Target, an RCK N-terminal domain-containing protein from Bacillota: MEKSQEFILVSAPNKAGEEFIRQLIFKRISFVAIANNRVEQERLHELGCTNMILIDTRDEQTWIIPEFPVSKVFLFESSLNLCCRYLRICRTWTTESIYVITHSSNPRLIYKGLGADVVLHTNHHQVSFLISSIVS

Starting binder: QSFYDFLENMSRDEAEEFVKKFEKGLKQIGPNSPKGLKILKKMADIVMKFASKLEKEGINSKKANWLIARMLEIVLELIEENQ

All structures and changes in binding described here were computed, and none was verified by measurement.

## Mutant 1

Introducing L72R+E77D into the starting binder gave a large predicted loss. Binder L72 had rested against target I110, and binder E77 had formed salt bridges with target R58 and R85, but the mutant could not be placed reliably on the target. An arginine is plausibly a poor match for a hydrophobic contact, although the two mutations were not separated.

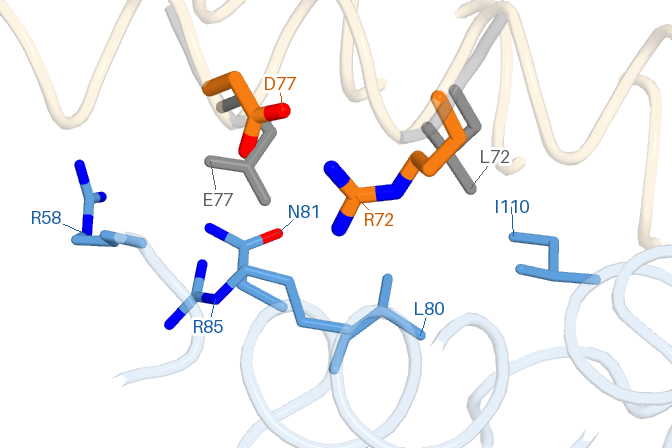
L72R+E77D near target R58, L80, N81, R85 and I110, with old side chains in gray, new ones in orange and target residues in blue. Each close-up shows one of several predicted models, with close polar atoms joined by dashes; some don't hold up in repeat predictions, and the text doesn't count them.

## Mutant 2

D5E+E77D was predicted to be beneficial and became the current lead. Binder position 5, in helix 1, made no persistent target contact with either residue. In helix 4, the shorter D77 kept both salt bridges, packed against target R58 and added a hydrogen bond to target N81. These contacts may explain the gain, though some packing on target L109 and G113 was rearranged or lost. Tolerance of D77 also implicated L72R in the previous result.

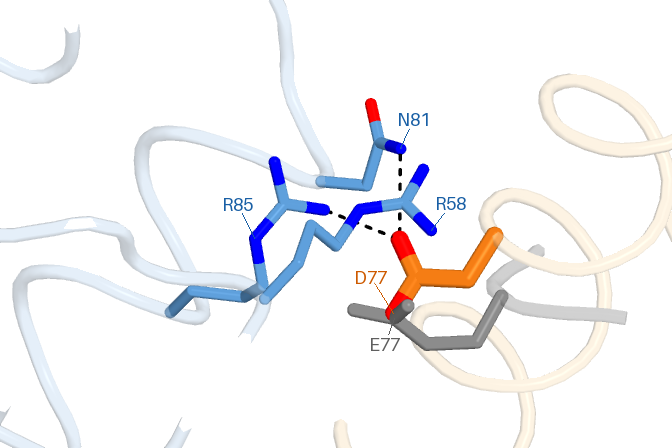
E77D beside target R58, N81 and R85.

## Mutant 3

The calculation strongly disfavored E55M+E73I relative to the current lead. Binder E55, in helix 3, had hydrogen-bonded to the backbone of target R108 and L109, while binder E73, in helix 4, had paired with target R88. Neither hydrophobic replacement could supply those polar interactions, and no dependable binding mode emerged.

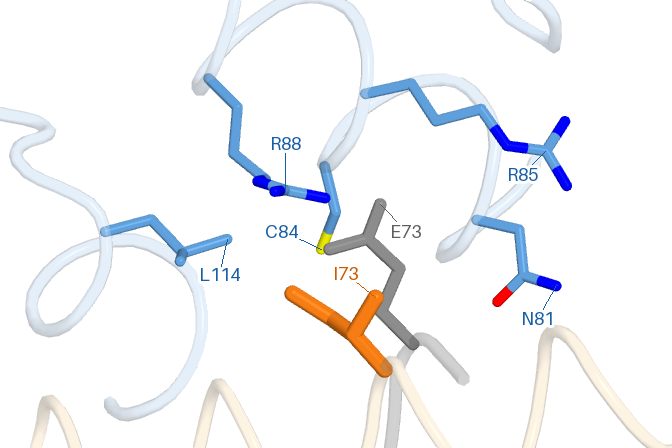
E73I with target N81, C84, R85, R88 and L114.

## Mutant 4

For W66N+L76N, both in helix 4, the predicted effect was strongly negative. Binder N66 replaced packing on target G113 with a hydrogen bond to its backbone. Binder N76 hydrogen-bonded to target N81 but no longer reached target L80. The new bonds apparently did not compensate for the packing provided by larger side chains.

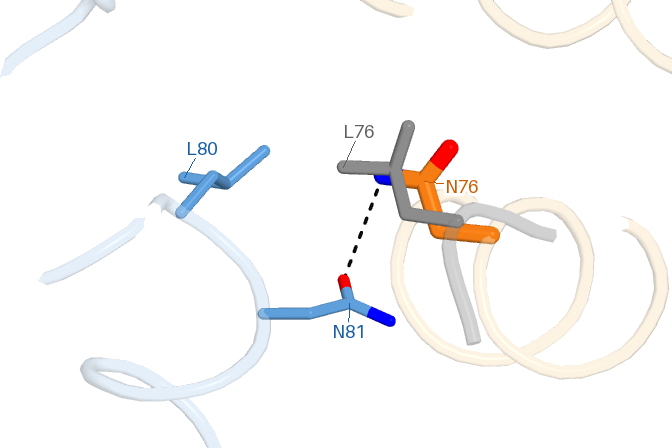
L76N next to target L80 and N81.

## Mutant 5

A51T+S52Q+L54M+E81L was predicted to bind much more weakly. In binder helix 3, T51 still contacted target P107 and I110, Q52 packed more fully on P107, and M54, like the leucine, only grazed target L109. Binder L81 stayed against target R58 but lacked the glutamate's salt bridge, and binder M48 lost target I110. Either the missing charge or crowding in helix 3 could have contributed.

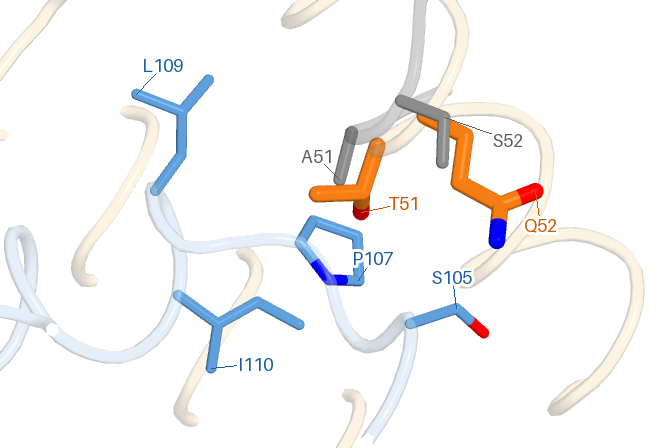
A51T+S52Q with target S105, P107, L109 and I110.

## Mutant 6

A69T+D77G produced a large predicted loss, and the position of the binder became uncertain. Binder A69 had fitted against target I110 and L114, where a branched, polar threonine may have been hard to accommodate. Glycine at binder position 77 removed the side chain that met target R58, N81 and R85, and could also have destabilized helix 4.

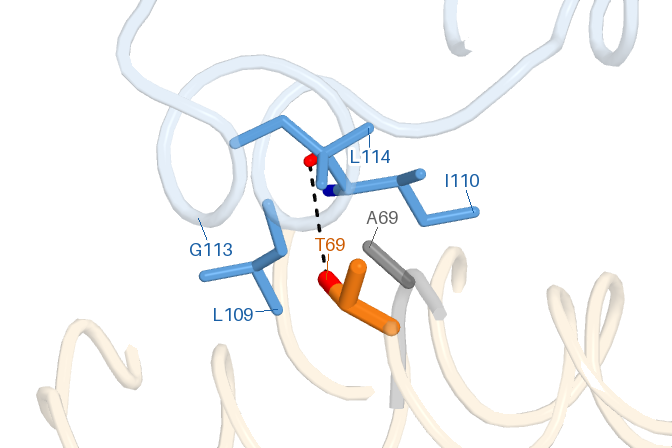
A69T among target L109, I110, G113 and L114.

## Mutant 7

L72F+E73T was strongly disfavored by the calculation. Binder F72 retained the leucine's contacts with target L80 and I110. Binder T73 still touched target C84 but gave up packing on target R85 and the salt bridge to target R88, while binder D77 and E81 stopped packing on target R58. The missing ion pair was a likely cause, although the bulk of phenylalanine could not be excluded.

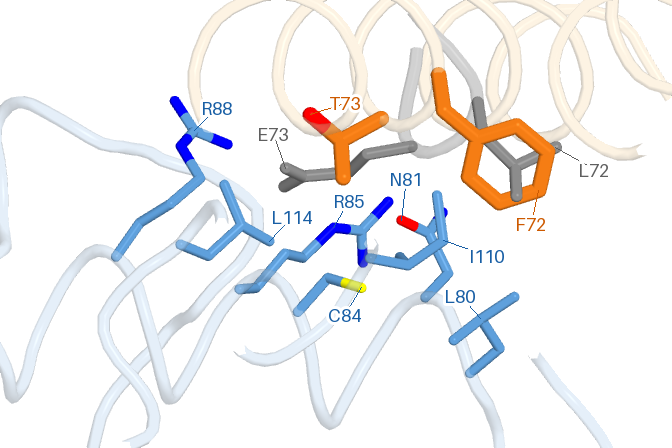
L72F+E73T with target L80, N81, C84, R85, R88, I110 and L114.

## Mutant 8

M48K+W66Y gave a predicted gain and was carried forward as the current lead. Binder M48, in helix 3, had packed on target N106, P107 and I110, whereas lysine only brushed target L80, N106 and P107. Binder Y66 kept the contact with target G113 and added target L114. Binder L54 and I68 also regained packing on target L109. A better fit along this nonpolar patch may have been responsible, but neither mutation was tested alone.

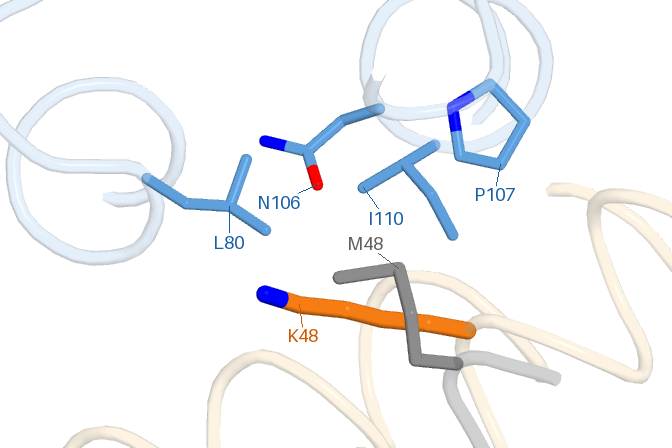
M48K near target L80, N106, P107 and I110.

## Mutant 9

K24E+E55D was predicted to be neutral and was not retained. Binder position 24, in helix 2, had no lasting target contact before or after. Binder D55 preserved the hydrogen bonds to the backbone of target R108 and L109 and added packing on L109, suggesting that either length of acidic side chain could serve there.

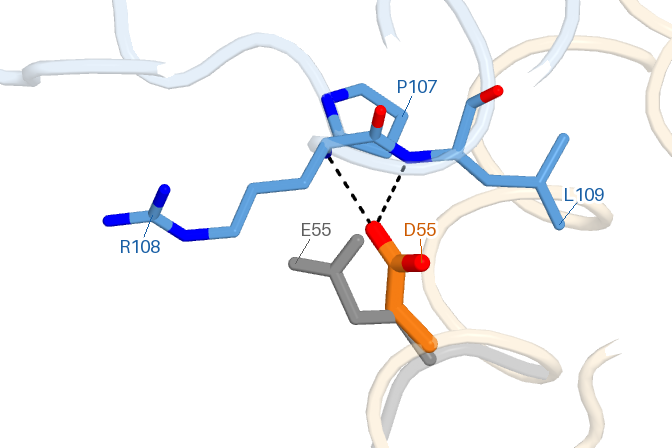
E55D against target P107, R108 and L109.

## Mutant 10

With Q28E+E55D, predicted binding was essentially unchanged, so the current lead stood. Binder position 28, also in helix 2, did not engage the target consistently. Binder D55 reproduced the contacts seen in the preceding mutant, again without an evident advantage over glutamate.

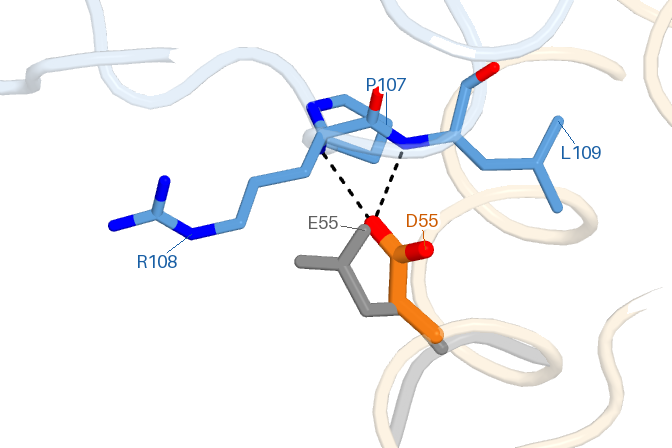
E55D with target P107, R108 and L109.

## Mutant 11

I68T+E80F was predicted to be highly deleterious, and yielded no reliable model of the complex. Binder I68 had packed on target L109, and binder E80 had bridged target R58 and R85 while hydrogen-bonding to target N81. Threonine offered less hydrophobic surface, and phenylalanine could form neither salt bridge, so both ends of the helix 4 interface may have suffered.

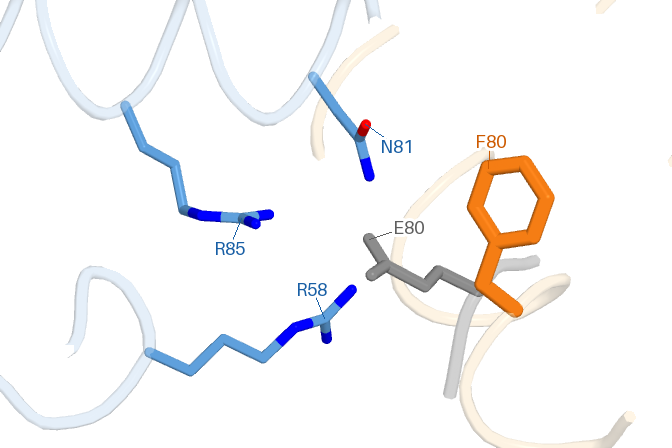
E80F beside target R58, N81 and R85.

## Mutant 12

The predicted effect of E55D+I68G+R70N+D77M was strongly negative, with no well-defined binding mode. The mutations removed the side chains through which binder I68 met target L109, binder R70 met target R88 and L114, and binder D77 met target N81 and R85. Because E55D had been tolerated twice, the helix 4 changes, including a potentially destabilizing glycine, were the likelier cause.

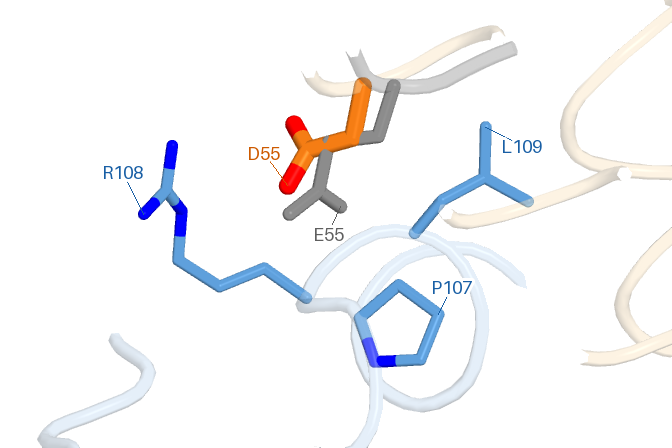
E55D near target P107, R108 and L109.

## Mutant 13

N65S+D77A was neither favored nor disfavored by the calculation and was not adopted. Binder S65 packed on target L109, as asparagine had. Binder A77 lost the salt bridge to target R85 and retained only a marginal contact with target N81. The charge at position 77 therefore appeared dispensable here, perhaps because nearby binder E80 could engage the same residues.

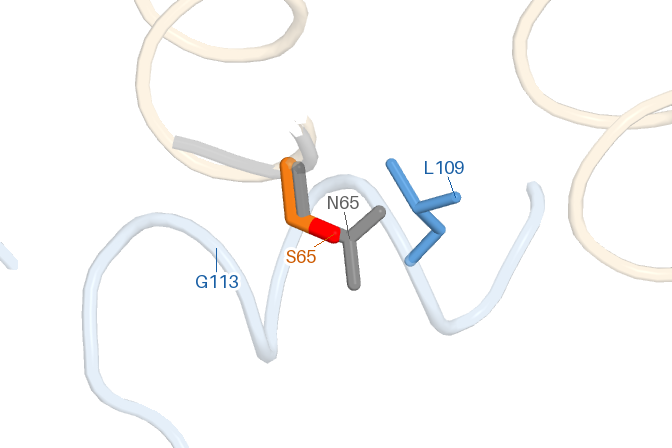
N65S next to target L109 and G113.

## Mutant 14

I68M+L76H was predicted to bind about as tightly as the current lead, which remained in place. Binder M68 left target L109 and lightly touched target I110. Binder H76 packed on target L80 and N81, as leucine had. Comparison with the earlier asparagine suggested that reaching L80 mattered more than being strictly hydrophobic.

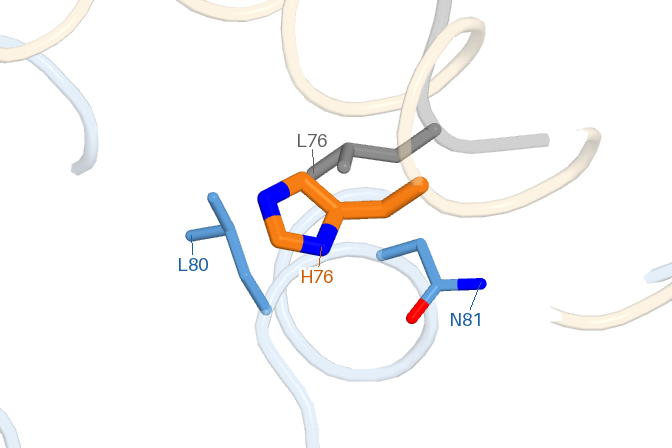
L76H against target L80 and N81.

## Mutant 15

F6Y+M43I+F50Y+E55D was predicted to bind more tightly and became the current lead. Binder positions 6 (helix 1), 43 and 50 (helix 3) had no sustained target contacts in either form. Binder D55 again kept the backbone hydrogen bonds and added packing on target L109, and binder D77 recovered packing on target R58. Since both double mutants containing E55D had been neutral, the contacts did not readily explain the gain. An effect on the binder's own fold was possible.

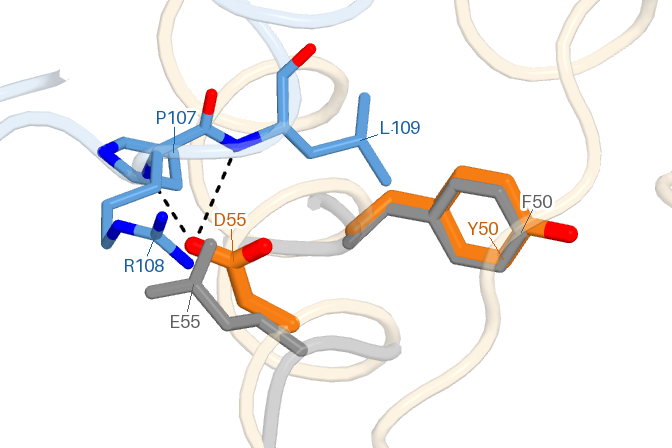
E55D+F50Y, with target P107, R108 and L109.

## Mutant 16

R70N+E73I resulted in a predicted loss. Asparagine removed the like-charge pairing of binder R70 with target R88, but also most of its packing on R88 and target L114. Binder I73 packed on target C84 and L114 without the salt bridge to R88. Any relief from repulsion was apparently outweighed by the interactions given up.

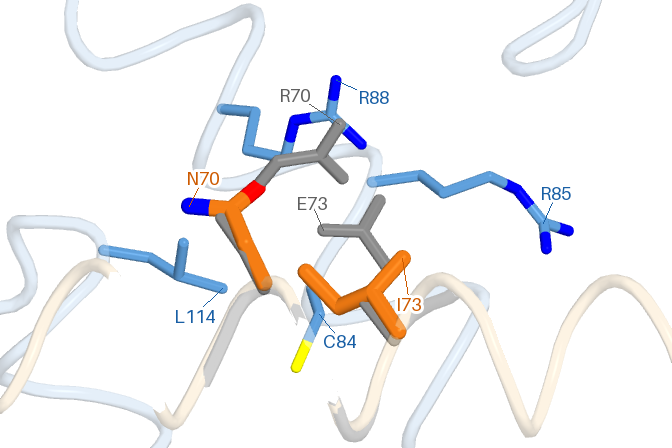
R70N+E73I with target C84, R85, R88 and L114.

## Mutant 17

The calculation strongly disfavored R70S+E73R. Binder S70 made only slight contact with target L114, and binder R73 placed a positive charge beside target R88 where a salt bridge had been. Binder Y66 and L72 also lost packing on target L114 and L80, respectively. Charge reversal plausibly explained why the loss exceeded that of the preceding mutant, although position 70 differed too.

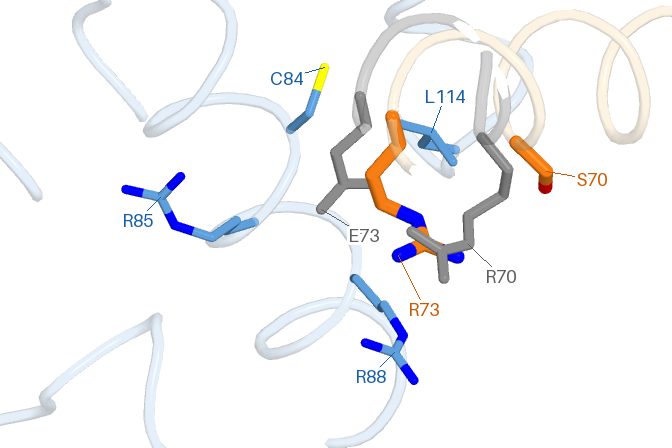
R70S+E73R with target C84, R85, R88 and L114.

## Final design

The best design was mutant 15, which carried D5E+F6Y+M43I+M48K+F50Y+E55D+W66Y+E77D and showed a large predicted gain over the starting binder. Its interface was modelled with confidence and included a hydrogen bond from binder K48 to target N106.

Final binder: QSFYEYLENMSRDEAEEFVKKFEKGLKQIGPNSPKGLKILKKIADIVKKYASKLDKEGINSKKANYLIARMLEIVLDLIEENQ

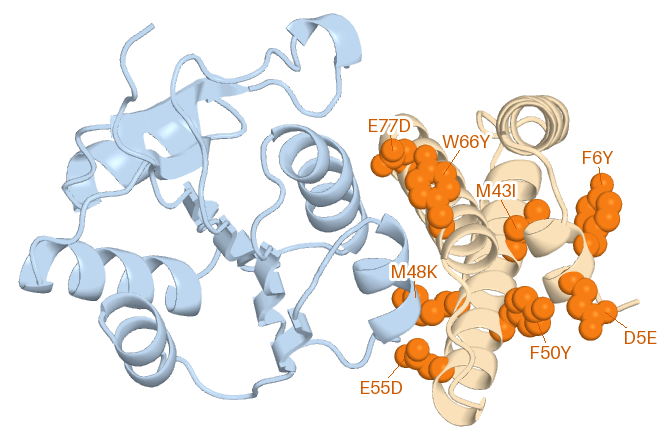
The final complex, with the target in pale blue, the binder in pale orange and side chains that differ from the start as orange spheres.

## What the predictions favored

The predictions favored a binder whose helices 3 and 4 combined acidic side chains with close nonpolar packing, although individual preferences were inferred from combined mutations. Binder E73 paired with target R88, and every mutant replacing it was disfavored. Binder D77, E80 and E81 faced target R58, N81 and R85, with position 77 also tolerating alanine. At binder position 55, either aspartate or glutamate accepted hydrogen bonds from the backbone of target R108 and L109.

The patch formed by target L80, P107, L109, I110, G113 and L114 was best matched by alanines at binder positions 51 and 69, leucines at 54 and 72, and an aromatic residue at 66. Binder position 68 accepted isoleucine or methionine, and 76 accepted leucine or histidine. Binder R70 supplied packing despite lying near target R88.

Changes to avoid, according to the calculations, included positive charge at binder positions 72 or 73, loss of the acids at 55, 73, 80 or 81, glycine within helix 4, threonine in place of the alanines, and small polar residues at 66, 68, 70 or 76.